# Designing a minibinder for an EthD domain

How can a small protein cover an oily patch while accommodating the charges around it? That is the problem posed by this site on an EthD domain-containing protein from Actinomycetes, where hydrophobic helical side chains lie among acidic and basic residues, next to a β-strand.

Target sequence: MSYKIVAFLAKREGLSMEDFVDYYENRHVPLVLGLPETPNSYVRNYIEPSGDDIEFDVISELRFDDEGAYKRWIAAMFAPNSGIPEDEDQFLDRRRTRSHVVRECPISSVQ

Starting 64-residue minibinder: SMSLEEELRRIARRVAEFGYMEVAAVELVRIRLNAEGITDEEAIERIAKRLYDEAIRELEEEEQ

Co-folded model of the target and the binder:
Amino acid sequence: MSYKIVAFLAKREGLSMEDFVDYYENRHVPLVLGLPETPNSYVRNYIEPSGDDIEFDVISELRFDDEGAYKRWIAAMFAPNSGIPEDEDQFLDRRRTRSHVVRECPISSVQ
Amino acid sequence: SMSLEEELRRIARRVAEFGYMEVAAVELVRIRLNAEGITDEEAIERIAKRLYDEAIRELEEEEQ
């Protein structure tokens, strides 16, 4: 069984959606993947415009082998001089960010 | 220079501000306390959970 996190992220005020996506994909993701500990899977699901008020701009899914792998990743993300918390401040509205451990139930799963 | 208590509060606050879970705060507080030779896991969890809960309440109050 993998350890899965779903993060609900909002863009920082003043960024266009285009600039937000560009930063996340081309600046933030490479920085995260350059760490000594990385997720097994890292999927960003950008929410398409619908005319409705959008509470979040992207839903990101991250997978790890287990909780221990997640904890080592957290330690790497927040390590001194990782640059990650400072980089998140560049493009995220931290007041509206949420994350949760989830249990995934796929339709056609074969164990 | 920042006291240990102030460092721990900053850690918990940062975790809460970025929307990370309590388990992340516990892990980071553990790492910081282990660096000081403090390894009592039950005490570490109690401290970290308290600081994380305080940070969450502070952020909620600031939104009002």
């Amino acid at each position: 069984m993998s350890y899965k996190i779903v993060a609900f992220l909002a863009k920082r005020e003043g960024l266009s959606m285009e600039d937000f996506v560009d930063y996340y994909e081309n600046r933030h993701v490479p920085l995260v993947l350059g760490l000594p500990e990385t997720p097994n899977s890292y999927v960003r699901n950008y929410i398409e415009p619908s005319g409705d008020d959008i509470e979040f701009d992207v839903i990101s899914e991250l997978r790890f082998d287990d909780e221990g792998a997640y904890k080592r990743w957290i330690a790497a993300m927040f390590a001194p001089n990782s640059g990650i918390p400072e980089d998140e401040d560049q493009f995220l509205d931290r007041r509206r960010t949420r994350s949760h451990v989830v249990r995934e139930c796929p339709i056609s799963s074969v164990q | 220079s920042m006291s240990l208590e102030e460092e721990l509060r900053r850690i918990a606050r940062r975790v809460a501000e970025f929307g990370y879970m309590e388990v992340a705060a516990v892990e980071l507080v553990r790492i910081r306390l282990n660096a000081e030779g403090i390894t009592d896991e039950e005490a570490i969890e109690r401290i970290a959970k308290r600081l994380y809960d305080e940070a969450i309440r502070e952020l909620e109050e600031e939104e009002q």

All structures and binding effects here are computed predictions, not measurements. Each trial makes substitutions in the parent sequence, meaning the best binder so far, and is compared with it.

## Helix 1 and the adjoining loop

Problem 1. Summarise the predicted binding consequence of R14->G with G19->L.

Solution. Binding is predicted to fall, and no reliable complex emerges. In the parent, R14 forms a salt bridge with target D89, and the G19 backbone hydrogen-bonds to target S99. Glycine cannot make that bridge, and leucine may hinder the loop's close approach, but the two effects cannot be separated.

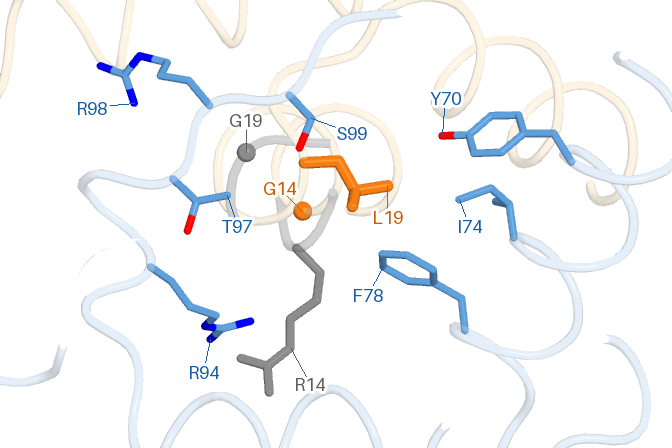
R14->G and G19->L near target F78, R94 and S99, with old side chains gray, new ones orange and target residues blue. Each close-up shows one of several predicted models, with close polar atoms joined by dashes; the description keeps to bonds found in a majority of the models.

Problem 2. Is the M21->L variant predicted to bind more strongly?

Solution. No, it appears comparable, and the parent stays. Loop residue M21 touches target I5, Y70, S99, H100 and V101, whereas leucine reaches only S99 and H100. Binder E17 also loses its salt bridge to target R94. Those extra contacts seem dispensable.

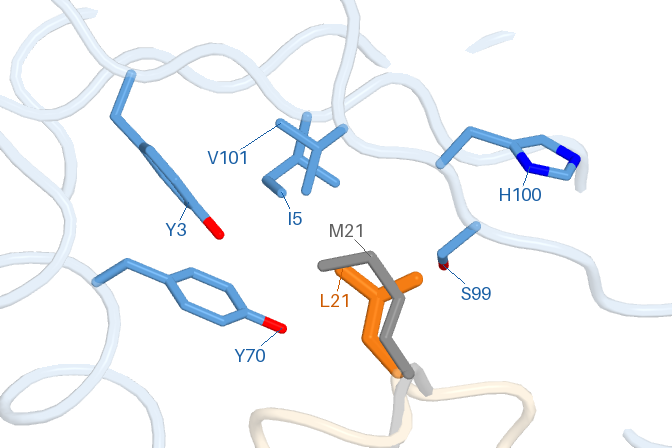
M21->L beside target I5, Y70, S99, H100 and V101.

## Helix 2 and the loop leading into it

Problem 3. Assess whether A24->E is likely to gain or lose affinity.

Solution. It is likely to lose affinity, and its placement becomes uncertain. A24, in helix 2, rests against target I74. That hydrophobic contact probably offers neither room nor a charge partner for glutamate.

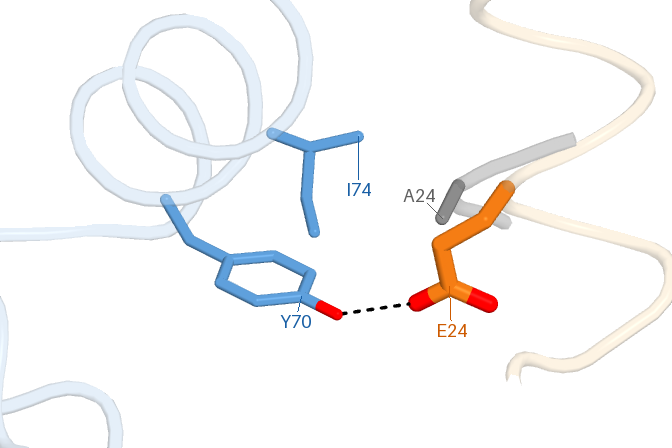
A24->E beside target Y70 and I74.

Problem 4. Following E27->A, how does predicted binding compare with the parent's?

Solution. It is worse, with no dependable bound arrangement. E27 lies along target K71, and alanine presumably lacks the reach and polarity to complement a lysine.

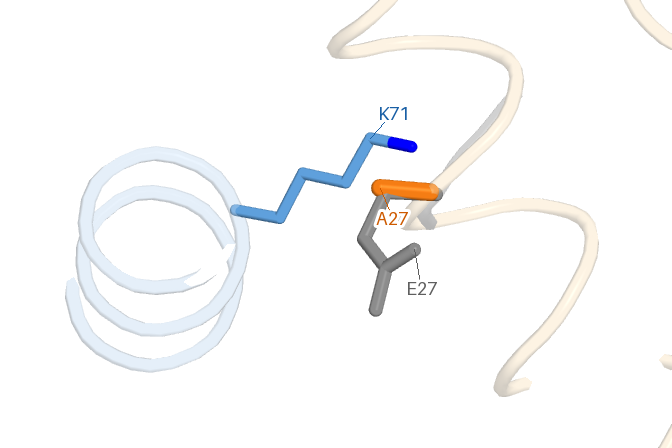
E27->A beside target K71.

Problem 5. Does Y20->M with L28->S reduce the predicted hold on the target?

Solution. Yes, greatly, and the complex is no longer convincingly modelled. Y20 contacts target W73, I74 and F78 and hydrogen-bonds to E88, while binder L28 also covers target I74 and F78. Losing both the tyrosine hydroxyl and leucine's hydrophobic bulk could explain the drop, though neither is tested alone here.

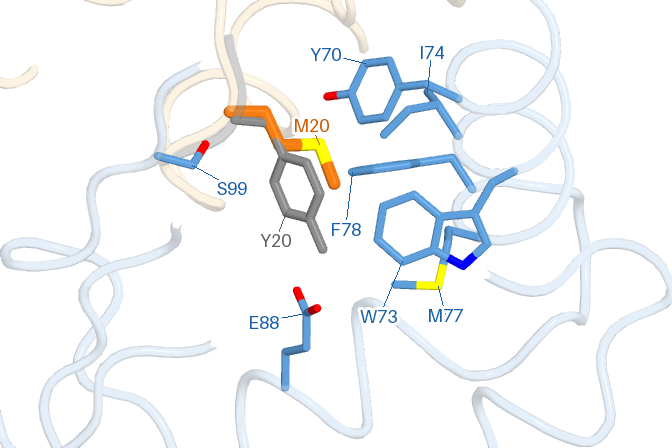
Y20->M, overlaid on the parent's pose, near target W73, I74, F78 and E88.

Problem 6. Summarise the predicted effect of E27->L on binding.

Solution. Predicted binding is reduced, and the pose is unreliable. Leucine offers target K71 more hydrocarbon than alanine does, yet it too falls short of glutamate. This suggests that a polar tip matters here.

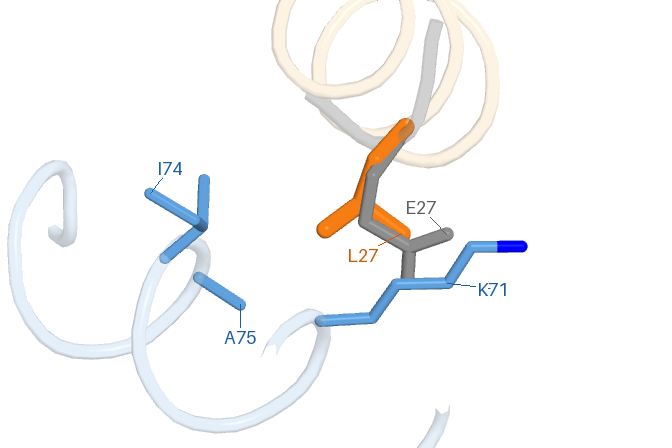
E27->L near target K71, I74 and A75.

Problem 7. Is the variant with A24->T and L28->Y predicted to bind more strongly?

Solution. No, it appears far weaker and finds no trustworthy placement. Both original residues touch target I74, and L28 also meets F78. Each replacement adds bulk and a hydroxyl, so either could disturb a snug hydrophobic fit.

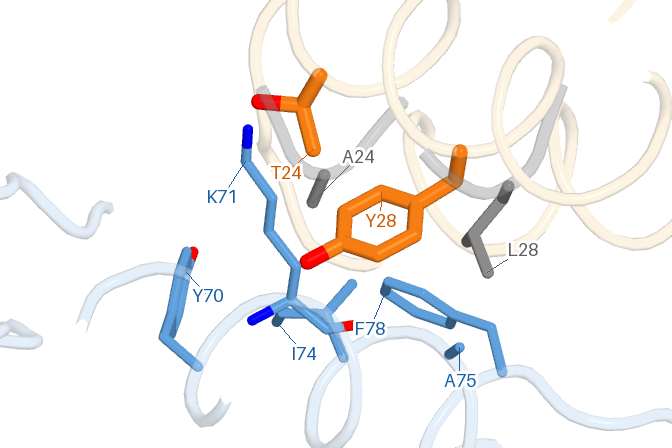
A24->T and L28->Y near target I74, A75 and F78.

Problem 8. Assess the likely change in affinity from V23->T with A24->F.

Solution. Affinity is likely to fall, and the binding mode is unresolved. Threonine brings polarity to valine's contact with target Y70, while phenylalanine puts a ring where a methyl group meets target I74. Every enlargement at position 24 accompanies a predicted loss, suggesting limited space, although only glutamate is tested alone.

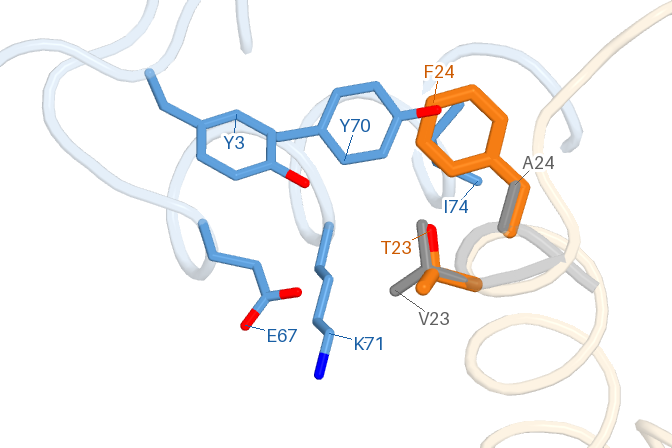
V23->T and A24->F, overlaid on the parent's pose, near target Y70 and I74.

Problem 9. Following M21->N and E27->Q, how does the binder compare with its parent?

Solution. It is predicted to bind comparably, so the starting sequence remains the parent. N21 trades methionine's packing for hydrogen bonds to target Y70 and S99. Q27 touches target K71 and I74 and hydrogen-bonds to the K71 backbone. Elsewhere, binder V23 gains a contact while E17, F18 and Y20 lose some. A neutral polar residue may suffice at 27, unless N21 is compensating.

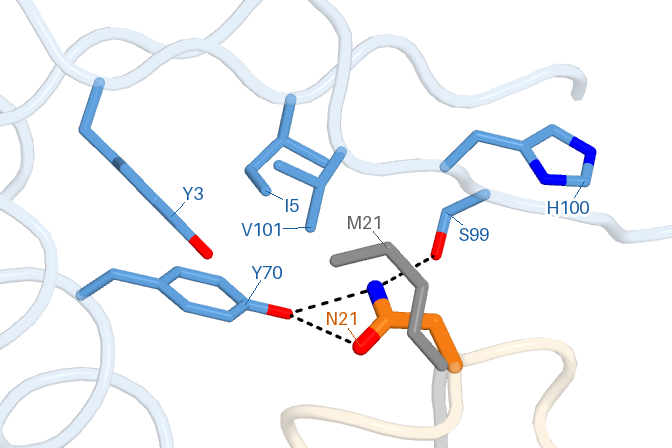
M21->N near target Y70, S99 and V101.

## The end of helix 1 and its surroundings

Problem 10. Does E17->D with M21->P loosen the modelled hold on the target?

Solution. No, the predicted hold becomes much firmer, and this variant is the new parent. D17 only grazes target R94, losing glutamate's salt bridge, and P21 keeps just target V101 as a packing partner. Binder R14 no longer sits near the like charge of target R94, but the contacts hardly explain so large a gain. Proline may stiffen the loop, though neither substitution can be credited alone.

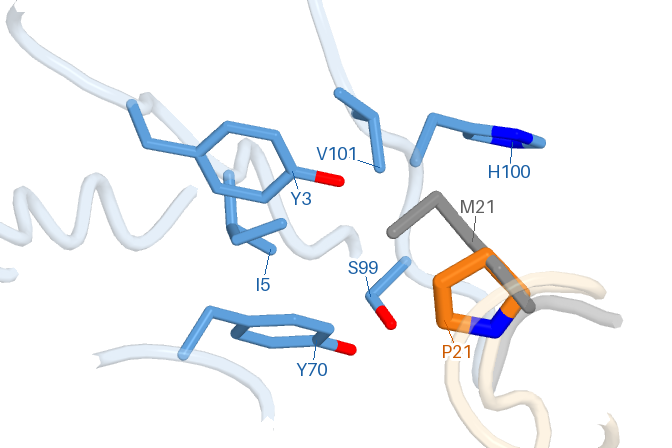
M21->P near target Y70, S99 and V101.

Problem 11. Summarise the predicted binding consequence of F18->R.

Solution. Predicted binding is enhanced, and R18 joins D17 and P21 in the parent. Phenylalanine lies against target P85, E88 and R94. Arginine forms salt bridges with target E88 and D89, hydrogen-bonds to the P85 backbone, and nestles against F78 and P85. Binder D17 also gains a salt bridge to target R94. Pairing with the two acids apparently outweighs arginine's own closeness to the positive R94.

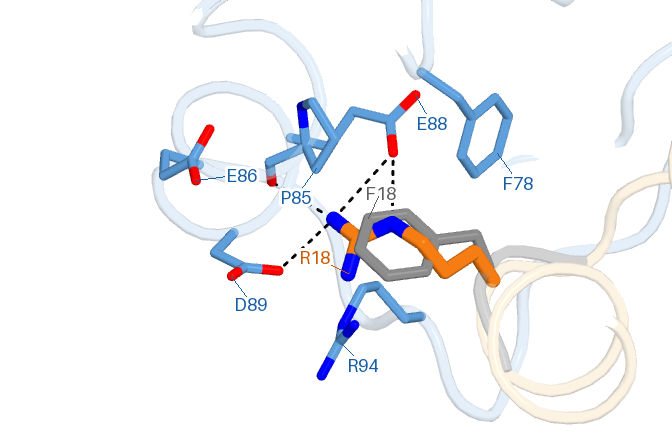
F18->R among target F78, P85, E88, D89 and R94.

Problem 12. Is the R14->I variant predicted to bind more strongly?

Solution. No, it appears comparable and is not kept. In this parent, R14 leans on target F78. Isoleucine scarcely reaches that ring, and binder R18 loses contact with it too, so neither contact seems essential.

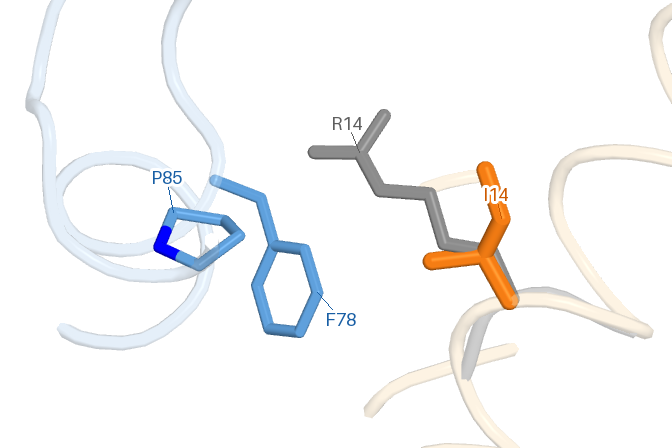
R14->I near target F78 and P85.

Problem 13. Assess whether R18->Q with E63->K is likely to gain or lose affinity.

Solution. A large loss is likely. Q18 merely brushes the target, giving up the salt bridges to E88 and D89. In helix 3, K63 touches target R95 and hydrogen-bonds to its backbone but approaches the positive R98, with which binder E60 now forms a salt bridge. Given trial 11, the missing charge at 18 is a plausible cause, though K63 may contribute.

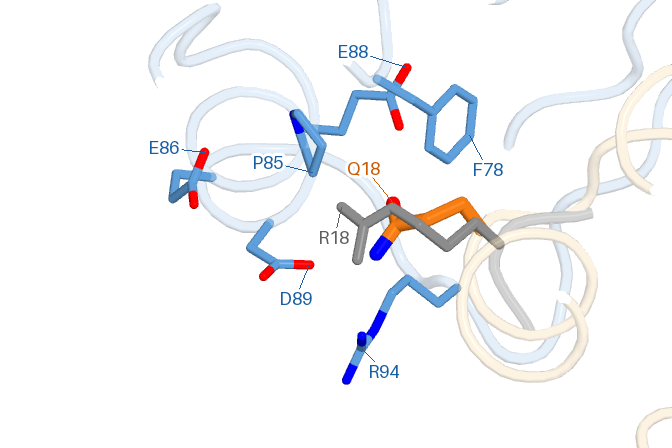
R18->Q near target P85, E88, D89 and R94.

## The loop and the target's helical face

Problem 14. Following Y20->H, how does predicted binding compare with the parent's?

Solution. It is far worse. Histidine still touches target I74 and F78 but loses tyrosine's packing and hydrogen bond with E88. The shorter side chain probably cannot span both the hydrophobic patch and the acid.

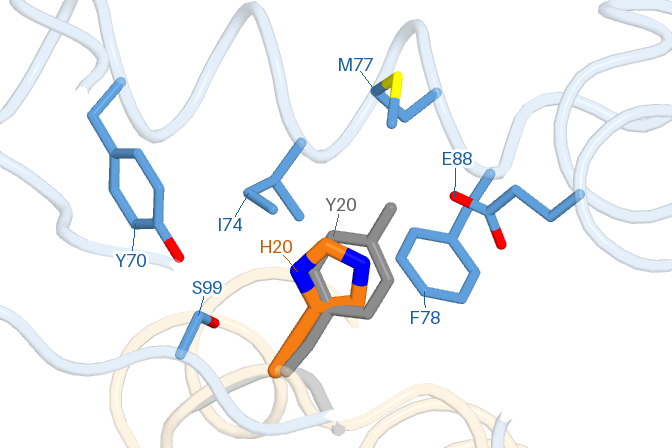
Y20->H near target I74, F78 and E88.

Problem 15. Does L28->F reduce the predicted hold on the target?

Solution. Yes, sharply. Phenylalanine keeps leucine's contacts with target I74 and F78 and adds A75, while binder Y20 stops packing against target E88. The contacts alone explain little, but the rigid ring may shift its neighbours. Together with the serine and tyrosine variants, this suggests that leucine's size and shape suit the spot.

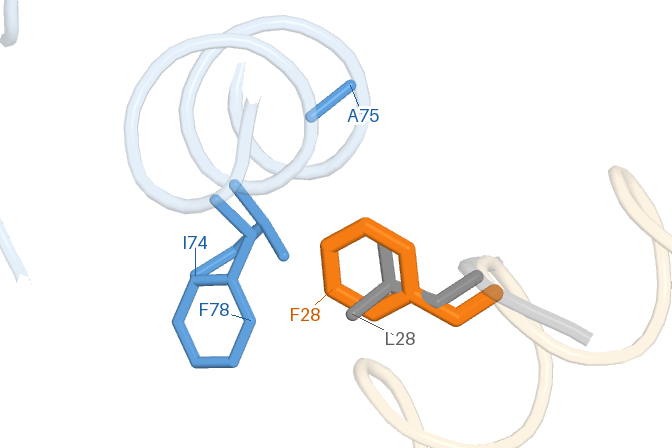
L28->F beside target I74, A75 and F78.

Problem 16. Summarise the predicted effect of P21->I with E62->R.

Solution. Predicted binding is essentially unaltered, and the parent stays. I21 settles against target Y70 and S99, which proline only skims, while binder D17 loses its salt bridge to target R94. Position 62, in helix 3, makes no lasting target contact either way. Proline therefore seems replaceable, which cautions against crediting it for trial 10.

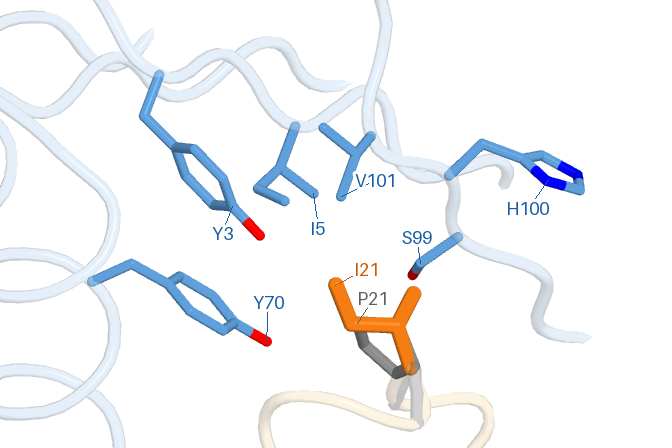
P21->I near target Y70, S99 and V101.

## The start of helix 2

Problem 17. Is the V23->A variant predicted to bind more strongly?

Solution. No, it appears weaker. Valine sits against target E67 and Y70, whereas alanine makes only glancing contact with Y3, Y70 and V101. Removing two methyl groups probably leaves this space underfilled.

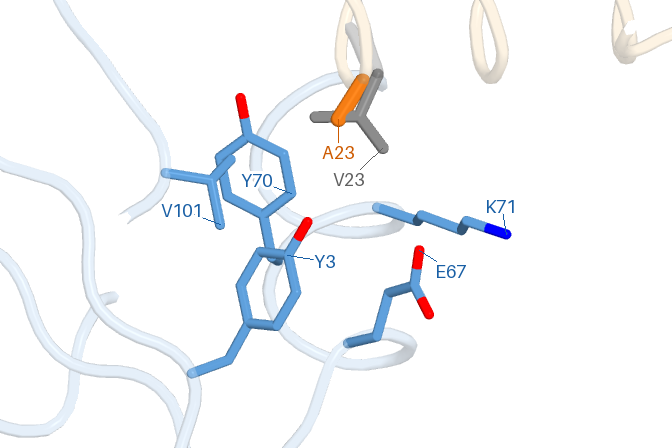
V23->A near target Y3, E67, Y70 and V101.

Problem 18. Assess whether V23->I is likely to gain or lose affinity.

Solution. Likely neither, so valine stays. Isoleucine preserves the contacts with target E67 and Y70 and adds K71. Valine appears to provide enough branched hydrophobic bulk already.

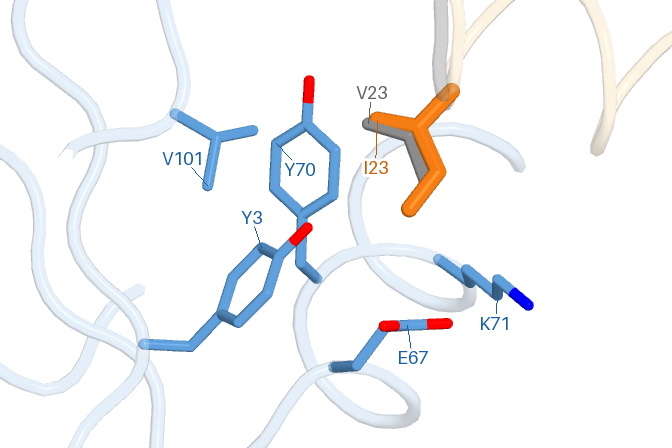
V23->I beside target E67, Y70 and K71.

Problem 19. Following V23->E and E27->Q, how does the binder compare with its parent?

Solution. It is predicted to bind far worse. E23 abandons target E67 and Y70 for V101, while Q27 makes the same contacts with target K71 and I74 as in trial 9. Since Q27 is tolerated there, suspicion falls on placing an acid near target E67, although the differing backgrounds prevent a firm assignment.

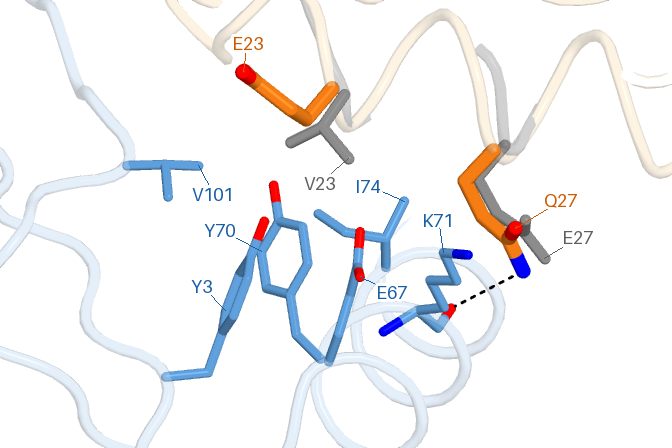
V23->E and E27->Q near target E67, Y70, K71, I74 and V101.

## What this target wants from a binder

The best design, from trial 11, carries E17->D, F18->R and M21->P. It has a confidently modelled interface and is predicted to bind far better than the start.

Final sequence: SMSLEEELRRIARRVADRGYPEVAAVELVRIRLNAEGITDEEAIERIAKRLYDEAIRELEEEEQ

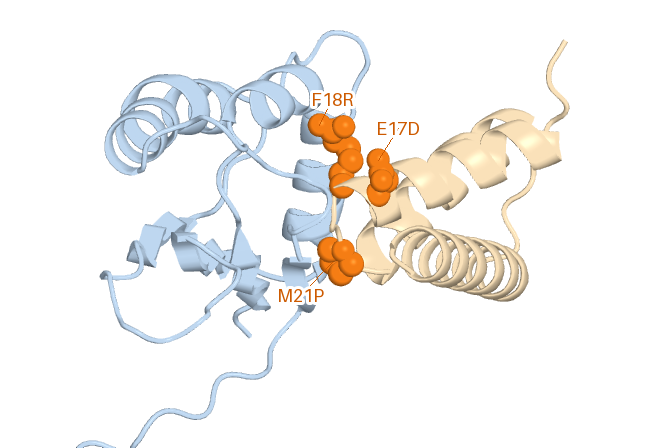
The final complex, with the target pale blue, the binder pale orange and side chains that differ from the start as orange spheres.

The predictions favor a closely fitted hydrophobic centre with polar partners at its rim. Binder Y20, A24 and L28 cover target I74, with Y20 and L28 also covering F78. The preferred side chains are tyrosine at 20, whose hydroxyl reaches target E88, a small residue at 24, and leucine at 28. Valine or isoleucine at 23 suits target E67 and Y70.

At the rim, the predictions favor arginine at 18 to pair with target E88 and D89, and a long polar residue at 27 beside target K71. Binder G19 hydrogen-bonds to target S99 through its backbone and seems prudent to keep, though it is never changed alone. D17 and P21 are favored as a pair, but position 21 accepts varied side chains, and 14 tolerates isoleucine.

The predictions argue against histidine at 20, alanine or leucine at 27, an aromatic ring at 28 and alanine at 23. They also discourage added bulk or charge at 24 and, less certainly, an acid at 23 or loss of the positive charge at 18. Extra contacts alone are a poor guide to predicted affinity at this site.